Mutating a minibinder against a RelE/ParE family toxin

The starting design is a 74-residue minibinder that rests its first and third helices against its target, a type II toxin-antitoxin system RelE/ParE family toxin from Cytophagales.

Target sequence: MQKNLEYDVEFTFHAREDIREIVLWYRNEVEGLEDRFLISLKSSIDLIARNPTNYQVNFGVIRSILLNRFPYRVYYFIEEKVIKILAVIHLKRSPRYIRKRLK

Starting design: MNNLFEGPENMSFEELVEDLIFAALFIKDEETKKKAEKYIEYMKKAAGDDPERQKKVKESIKRFKRLLKLLKEQ

Co-folded model of the target and the binder:
């Protein structure tokens, strides 16, 4: 059930690094492809902001959403009225890598 | 130490150039538009007279504007 609160969205330094690396990867494959990734990312963040408790809890209080059309998960948690984006991680990363990133 | 909301003065030139695109994701109002404009000004100053840096700044701004247009069309 959707809550009536408005949430601010913040990215950690490491989440920004994740996105930067992904953007560069897709741009190097096809100039402009990175825009499609960023549009998908924006859509997922908007979905989170509408219903922040709607998505699966993975690690303690950390939740995640799968990006549409791209093989990445966005990991986040909710602190008061702020959604904190912690990481954007490729689906093929090992569980050890993911735990290290989210500790 | 590293804070998501630290200003551009704590970023390397490469980080500045690549992170402008984040501003496109968050331009909702005049305040965020002004922040993006200030970021672009800082990036240009960081490039100085270096032709290679100036080229990267121009490309970054071009990609930023392209994404903004696409997001408005969504």
């Amino acid at each position: 059930m959707q809550k009536n609160l408005e949430y601010d969205v913040e990215f950690t330094f490491h989440a920004r690094e994740d996105i930067r690396e992904i953007v560069l990867w897709y741009r190097n494959e096809v100039e402009g492809l990175e825009d499609r990734f960023l549009i998908s990312l924006k859509s997922s963040i908007d979905l989170i902001a509408r219903n922040p408790t709607n998505y699966q809890v993975n690690f303690g209080v950390i939740r995640s959403i799968l990006l549409n059309r791209f093989p990445y998960r966005v990991y986040y948690f909710i602190e008061e009225k702020v959604i904190k984006i912690l990481a954007v991680i490729h689906l093929k990363r090992s569980p050890r890598y993911i735990r290290k990133r989210l500790k | 130490m590293n804070n998501l909301f630290e200003g551009p003065e704590n970023m390397s030139f490469e980080e500045l150039v690549e992170d402008l695109i984040f501003a496109a994701l968050f331009i909702k109002d005049e305040e965020t538009k002004k922040k993006a404009e200030k970021y672009i000004e800082y990036m240009k100053k960081a490039a100085g007279d270096d032709p290679e840096r100036q080229k990267k700044v121009k490309e970054s701004i071009k990609r930023f504007k392209r994404l903004l247009k696409l997001l408005k069309e969504q």

On binder helix 1, E18 and D19 form salt bridges with the target's R16, R20 and R27, while I21, F22, L25 and F26 cover a largely hydrophobic patch around target F11, I19 and L38. On helix 3, R63 and R66 pair with the target's acidic E31, E34 and D35, and L67, L70 and L71 lie along the target helix running from D35 to K42. All structures and binding changes here are computed predictions, not measurements.

1. What is the binding consequence of E15R+R63K? Prediction: Greatly reduced binding. In helix 1, R15 gains a salt bridge to target E17 but sits near the like-charged target R20. In helix 3, K63 loses the arginine's bridges to target E31 and E34. The binder shifts, and its R66 also parts from E31. This candidate alone cannot apportion the blame.

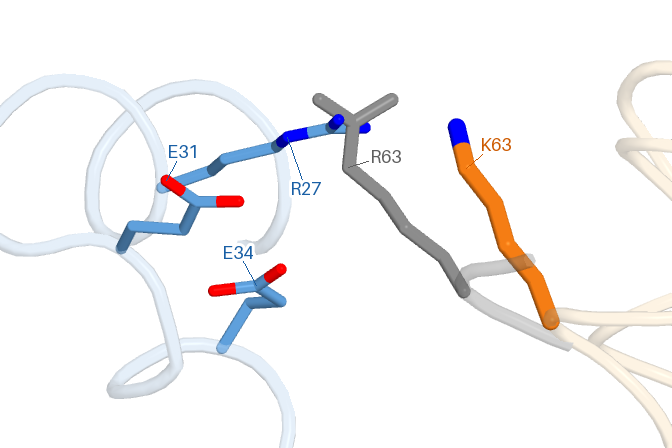
R63K is shown with the old side chain in gray, the new one in orange, and target R27, E31 and E34 in blue. Dashes in these pictures mark polar contacts in a single prediction; a bond that most other predictions lack is treated as absent in the text.

2. How does R63K alone look for binding? Prediction: Very poor; binding deteriorates sharply. The binder can no longer be placed reliably on the target. Lysine keeps the positive charge, so arginine's longer reach and broader hydrogen-bonding group probably matter beside target E31 and E34.

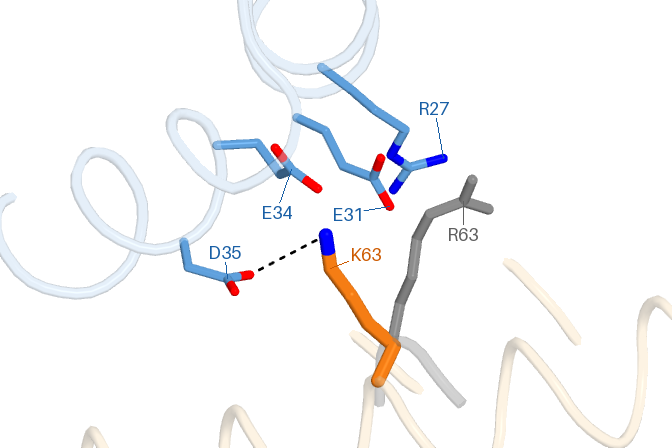
R63K is shown with target R27, E31, E34 and D35.

3. Would L71F be a gain or a loss for binding? Prediction: A loss. Near the end of helix 3, leucine touches target I39 and K42. Phenylalanine also reaches target L38, but the binder shifts, its I21 leaving L38 and its R63 leaving target R27 and E31. The ring may be too bulky for the original fit.

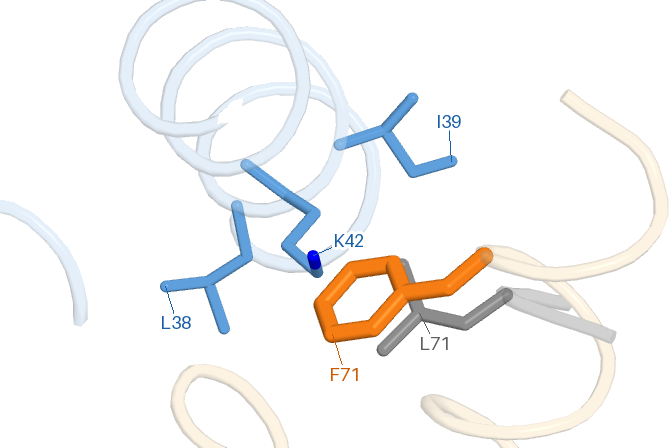
L71F is shown with target L38, I39 and K42.

4. Does R63Y damage the interface? Prediction: Yes, binding likely suffers badly. Tyrosine only grazes the target and cannot replace the salt bridges to its E31 and E34. Binder R66 loses its bridge to E31 too. A neutral ring seems no better suited to this acidic patch than lysine.

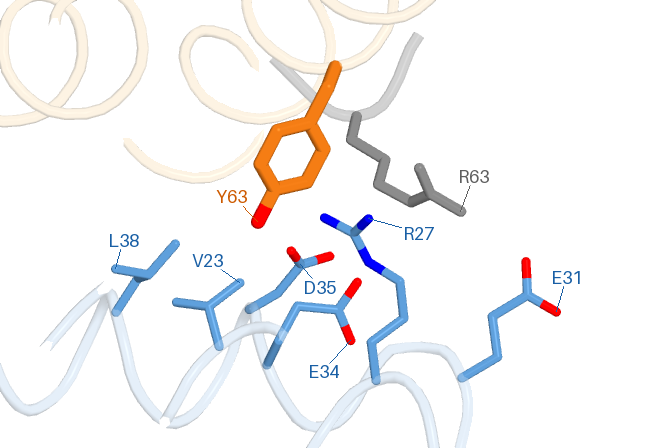
R63Y is shown with target V23, R27, E31, E34, D35 and L38.

5. Would switching to L4F+M11F improve binding? Prediction: Yes, an improvement. Both positions lie in the binder's N-terminal loop. F4 keeps leucine's contact with target R16 and adds a backbone hydrogen bond to it, while binder F11 settles against the same arginine, which methionine only brushed. Aromatic rings suit arginine's flat charged group, though neither mutation can be credited alone. Both enter the working design.

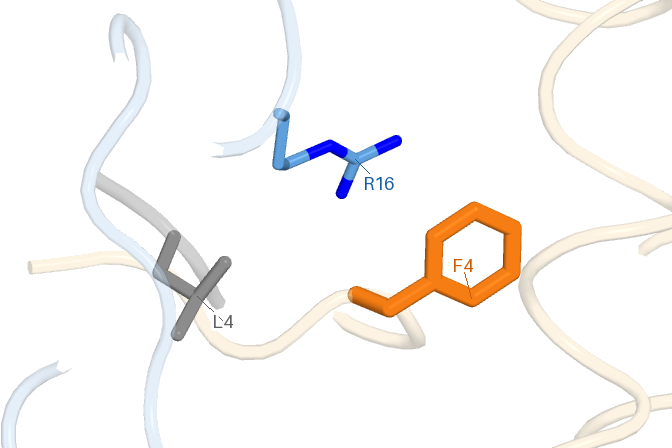
L4F is shown beside target R16, with the old binder laid onto the new pose.

6. What does L67K+L70K do to binding? Prediction: It greatly reduces binding. Both helix 3 leucines lie against target D35, and L67 also meets target L38 and I39. With the lysines, no dependable bound arrangement emerges. Losing hydrophobic contact probably outweighs any attraction to D35.

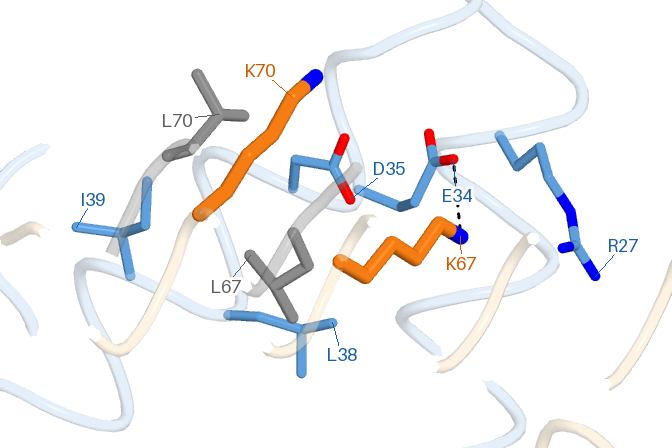
L67K+L70K is shown with target R27, E34, D35, L38 and I39.

7. How does binding look with E15A+E18L? Prediction: Poor, with a steep decline. In the working design, both helix 1 glutamates touch target R20, and E18 also meets target L24 and forms a salt bridge with target R27. The candidate's placement is uncertain, but removing two acids plausibly spoils the charge match with this arginine-rich helix.

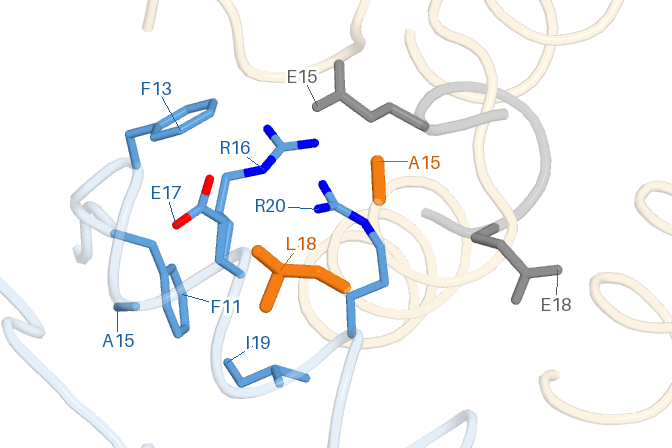
E15A+E18L is laid onto the earlier design's pose, near target residues including R16, I19 and R20.

8. Is E18I+F22L a gain or a loss? Prediction: A large loss. In helix 1, I18 gives up the bridge to target R27 and lies against target R16, I19 and R20. L22 keeps target F11 but trades I19 for R16. Binder D19 also loses its bridge to R20. The missing acid is a plausible cause, though the two mutations are not separated here.

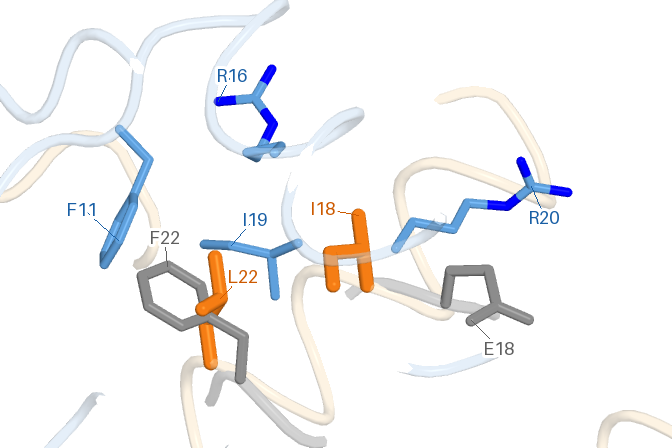
E18I+F22L is shown with target F11, R16, I19 and R20, with the old binder laid onto the new pose.

9. Does Q74W harm the interface? Prediction: No, binding likely holds. At the binder's last position, tryptophan rests on target I39, which glutamine only skims. The added contact brings no clear benefit, perhaps because the chain end is mobile, and the working design keeps Q74.

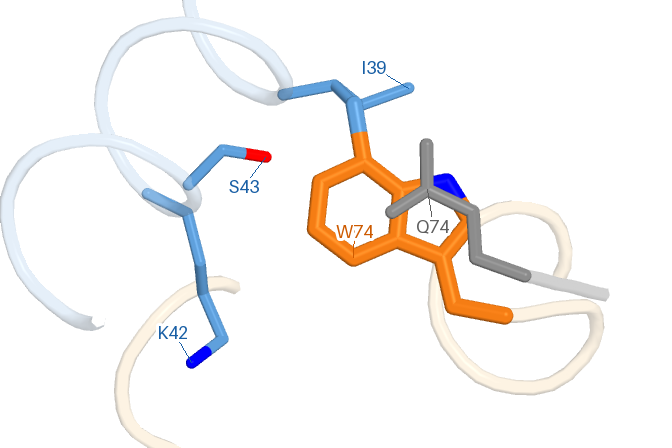
Q74W is shown with target I39, K42 and S43.

10. Would adopting E18F improve the working design? Prediction: No, a major setback. The ring abandons glutamate's contacts with target L24 and R27 for target R16 and I19, still touching R20. The binder shifts, and its F4 and F11 both lose R16. This single mutation supports the inference that position 18 needs its acid.

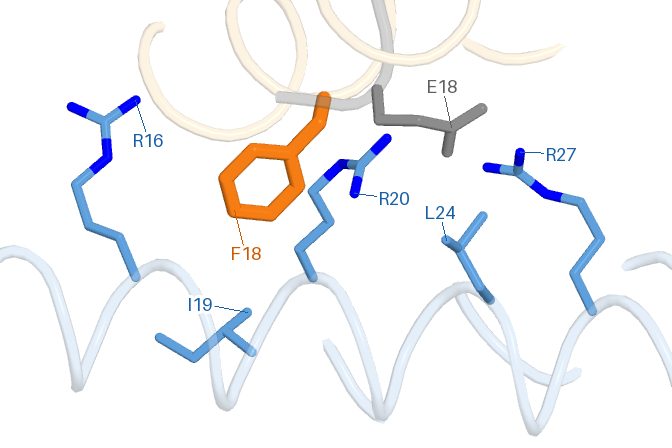
E18F is shown with target R16, I19, R20, L24 and R27.

11. What is the effect of L25M on binding? Prediction: Essentially unaltered binding. Methionine keeps this helix 1 position's contacts with target L38 and K42 and adds target L41. A flexible hydrophobic chain seems to serve about as well as leucine, which stays.

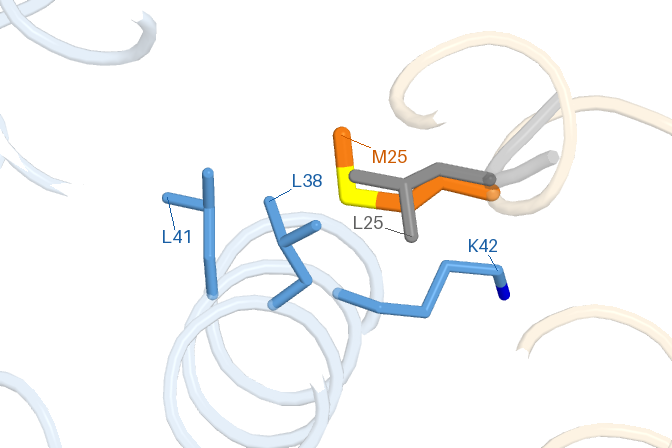
L25M is shown with target L38, L41 and K42.

12. How does F22V look for binding? Prediction: Promising; binding improves. In helix 1, phenylalanine touches target F11 and I19, whereas valine touches target I19 and L38. Binder F4 now reaches target F11, and binder N3 gains a backbone hydrogen bond to target R16. The compact side chain may leave room for the loop to settle. F22V joins the working design.

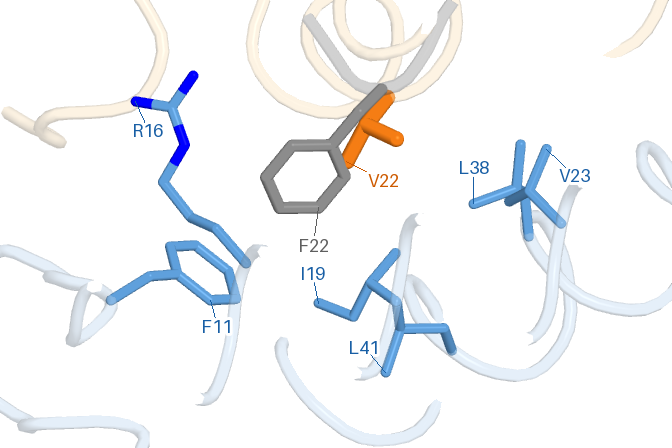
F22V is shown with target F11, R16, I19, V23, L38 and L41.

13. Would the reversion F4L be a gain or a loss? Prediction: A loss. The loop phenylalanine lies against target F11 and R16, while leucine finds no lasting contact. Binder F11 also loses target F13, and binder E15 loses target R20. This isolates a contribution from F4, which may anchor the loop.

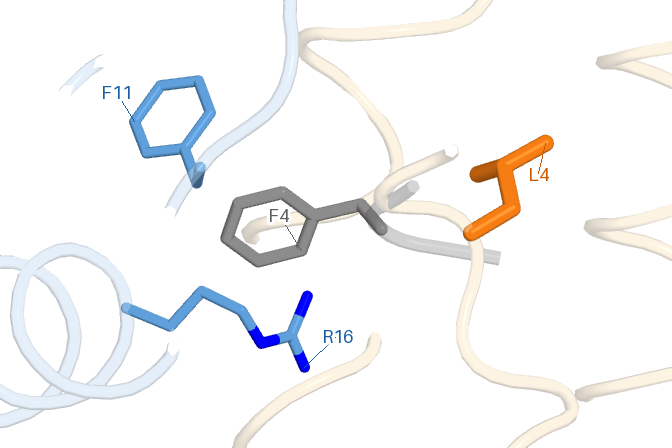
F4L is shown with target F11 and R16.

14. Does E6R+F26M weaken the interface? Prediction: Yes, binding likely suffers. In the loop, E6 lightly touches target R16, whereas R6 has no stable partner, possibly through charge repulsion. In helix 1, M26 keeps target F11 but loses the ring's contact with target I45. Either mutation could be responsible.

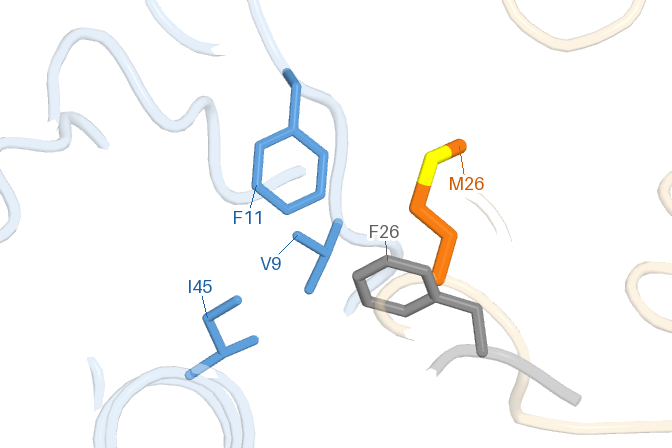
F26M is shown with target V9, F11 and I45.

15. Would moving to L71D improve binding? Prediction: No, a severe setback. Leucine now only grazes target I39 and K42, and aspartate lies against K42 without forming a salt bridge. These contacts do not explain so large a loss. Aspartate's poor fit in helices may contribute.

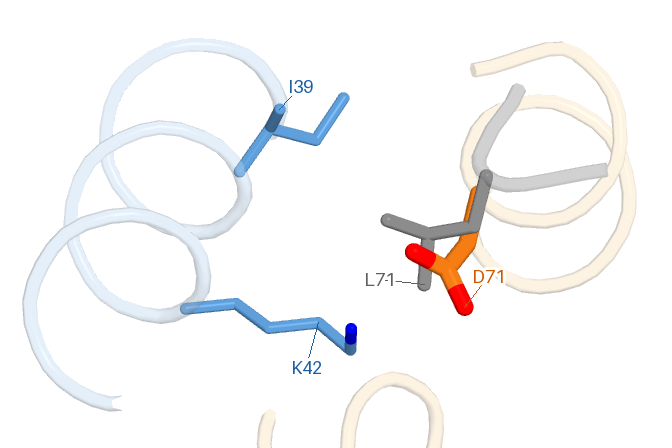
L71D is shown with target I39 and K42.

16. What does M1L mean for binding? Prediction: Little change. The binder's first residue exchanges a backbone hydrogen bond to target D8 for contacts with target E10, T12 and K84, while binder N3 loses its hydrogen bond to target R16. The trades may cancel out, and M1 stays.

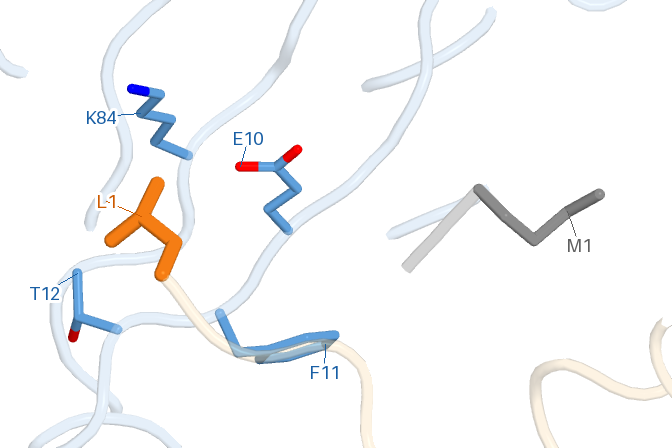
M1L is shown with target E10, F11, T12 and K84, with the old binder laid onto the new pose.

17. How does L25M look now that the binder carries V22? Prediction: Unremarkable, with binding about the same. Methionine again adds target L41 to leucine's contacts with target L38 and K42. The smaller neighbour apparently creates no need for a longer chain, and L25 remains.

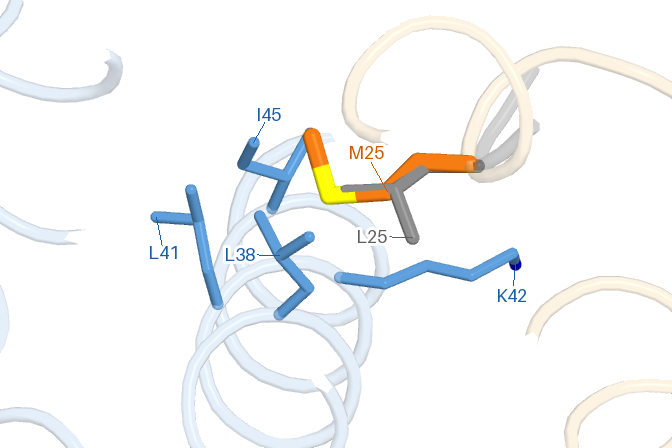
L25M is shown with target L38, L41, K42 and I45.

18. Is L25F a gain or a loss for binding? Prediction: A heavy loss. The ring reaches beyond target L38 and K42 to target F11, L41 and I45, but the binder shifts. Its loop loses the contacts of N3 with target R16 and F4 with target F11. Rigid bulk here seems to gain local contact at the expense of the overall fit.

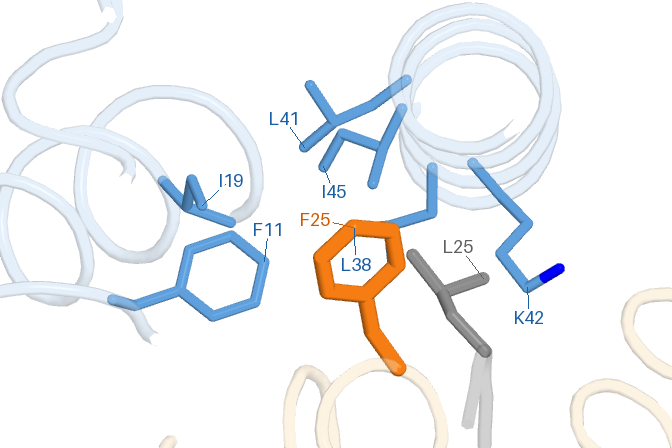
L25F is shown with target F11, I19, L38, L41, K42 and I45.

19. Would swapping the working design for the L25I candidate improve binding? Prediction: No, it is a lateral change. Isoleucine keeps target L38 and K42 and adds target L41, just as methionine does. The site appears to tolerate hydrophobic chains of about leucine's size, and L25 is kept.

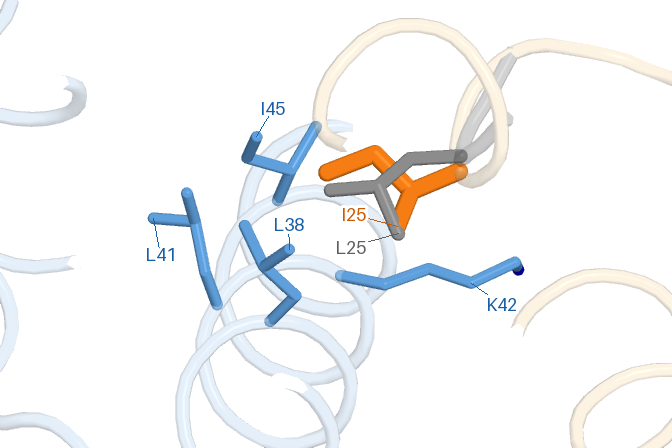
L25I is shown with target L38, L41, K42 and I45.

The best design overall carries L4F+M11F+F22V. It is predicted to bind far better than the start, with a confidently modelled interface.

Final design: MNNFFEGPENFSFEELVEDLIVAALFIKDEETKKKAEKYIEYMKKAAGDDPERQKKVKESIKRFKRLLKLLKEQ

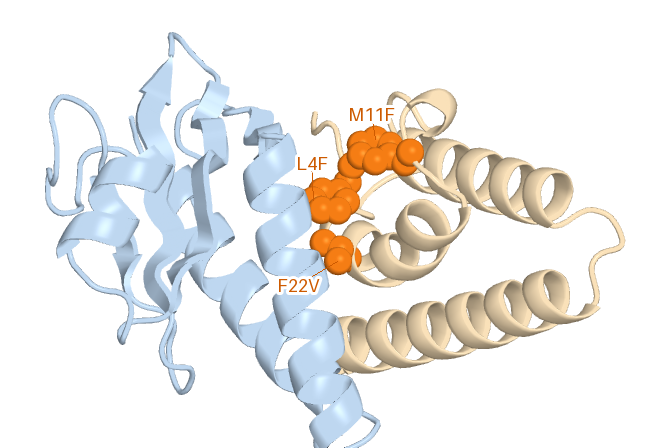
The whole final complex is shown with the target in pale blue, the binder in pale orange, and side chains that differ from the start as orange spheres.

What does this target want from a binder? The predictions favor matching its two charged patches. Binder E15, E18 and D19 face target R16, R20 and R27, and every candidate that makes position 18 hydrophobic fares much worse. Binder R66 pairs with target E31, E34 and D35. Arginine is also favored over lysine or tyrosine at binder position 63, although its starting salt bridges are absent from the final model.

Over the hydrophobic patch, the predictions favor fit above bulk: a small valine at binder position 22, and leucine, isoleucine or methionine at 25. Aromatic rings suit the binder's loop near target R16, with direct evidence at position 4 and only shared evidence at 11. Binder F26, L67 and L70 appear worth keeping, though each is changed only alongside another mutation. The predictions argue against lysines at 67 and 70 together, aspartate at 71, and phenylalanine at 25 or 71, where the ring touches more of the target but shifts the whole binder.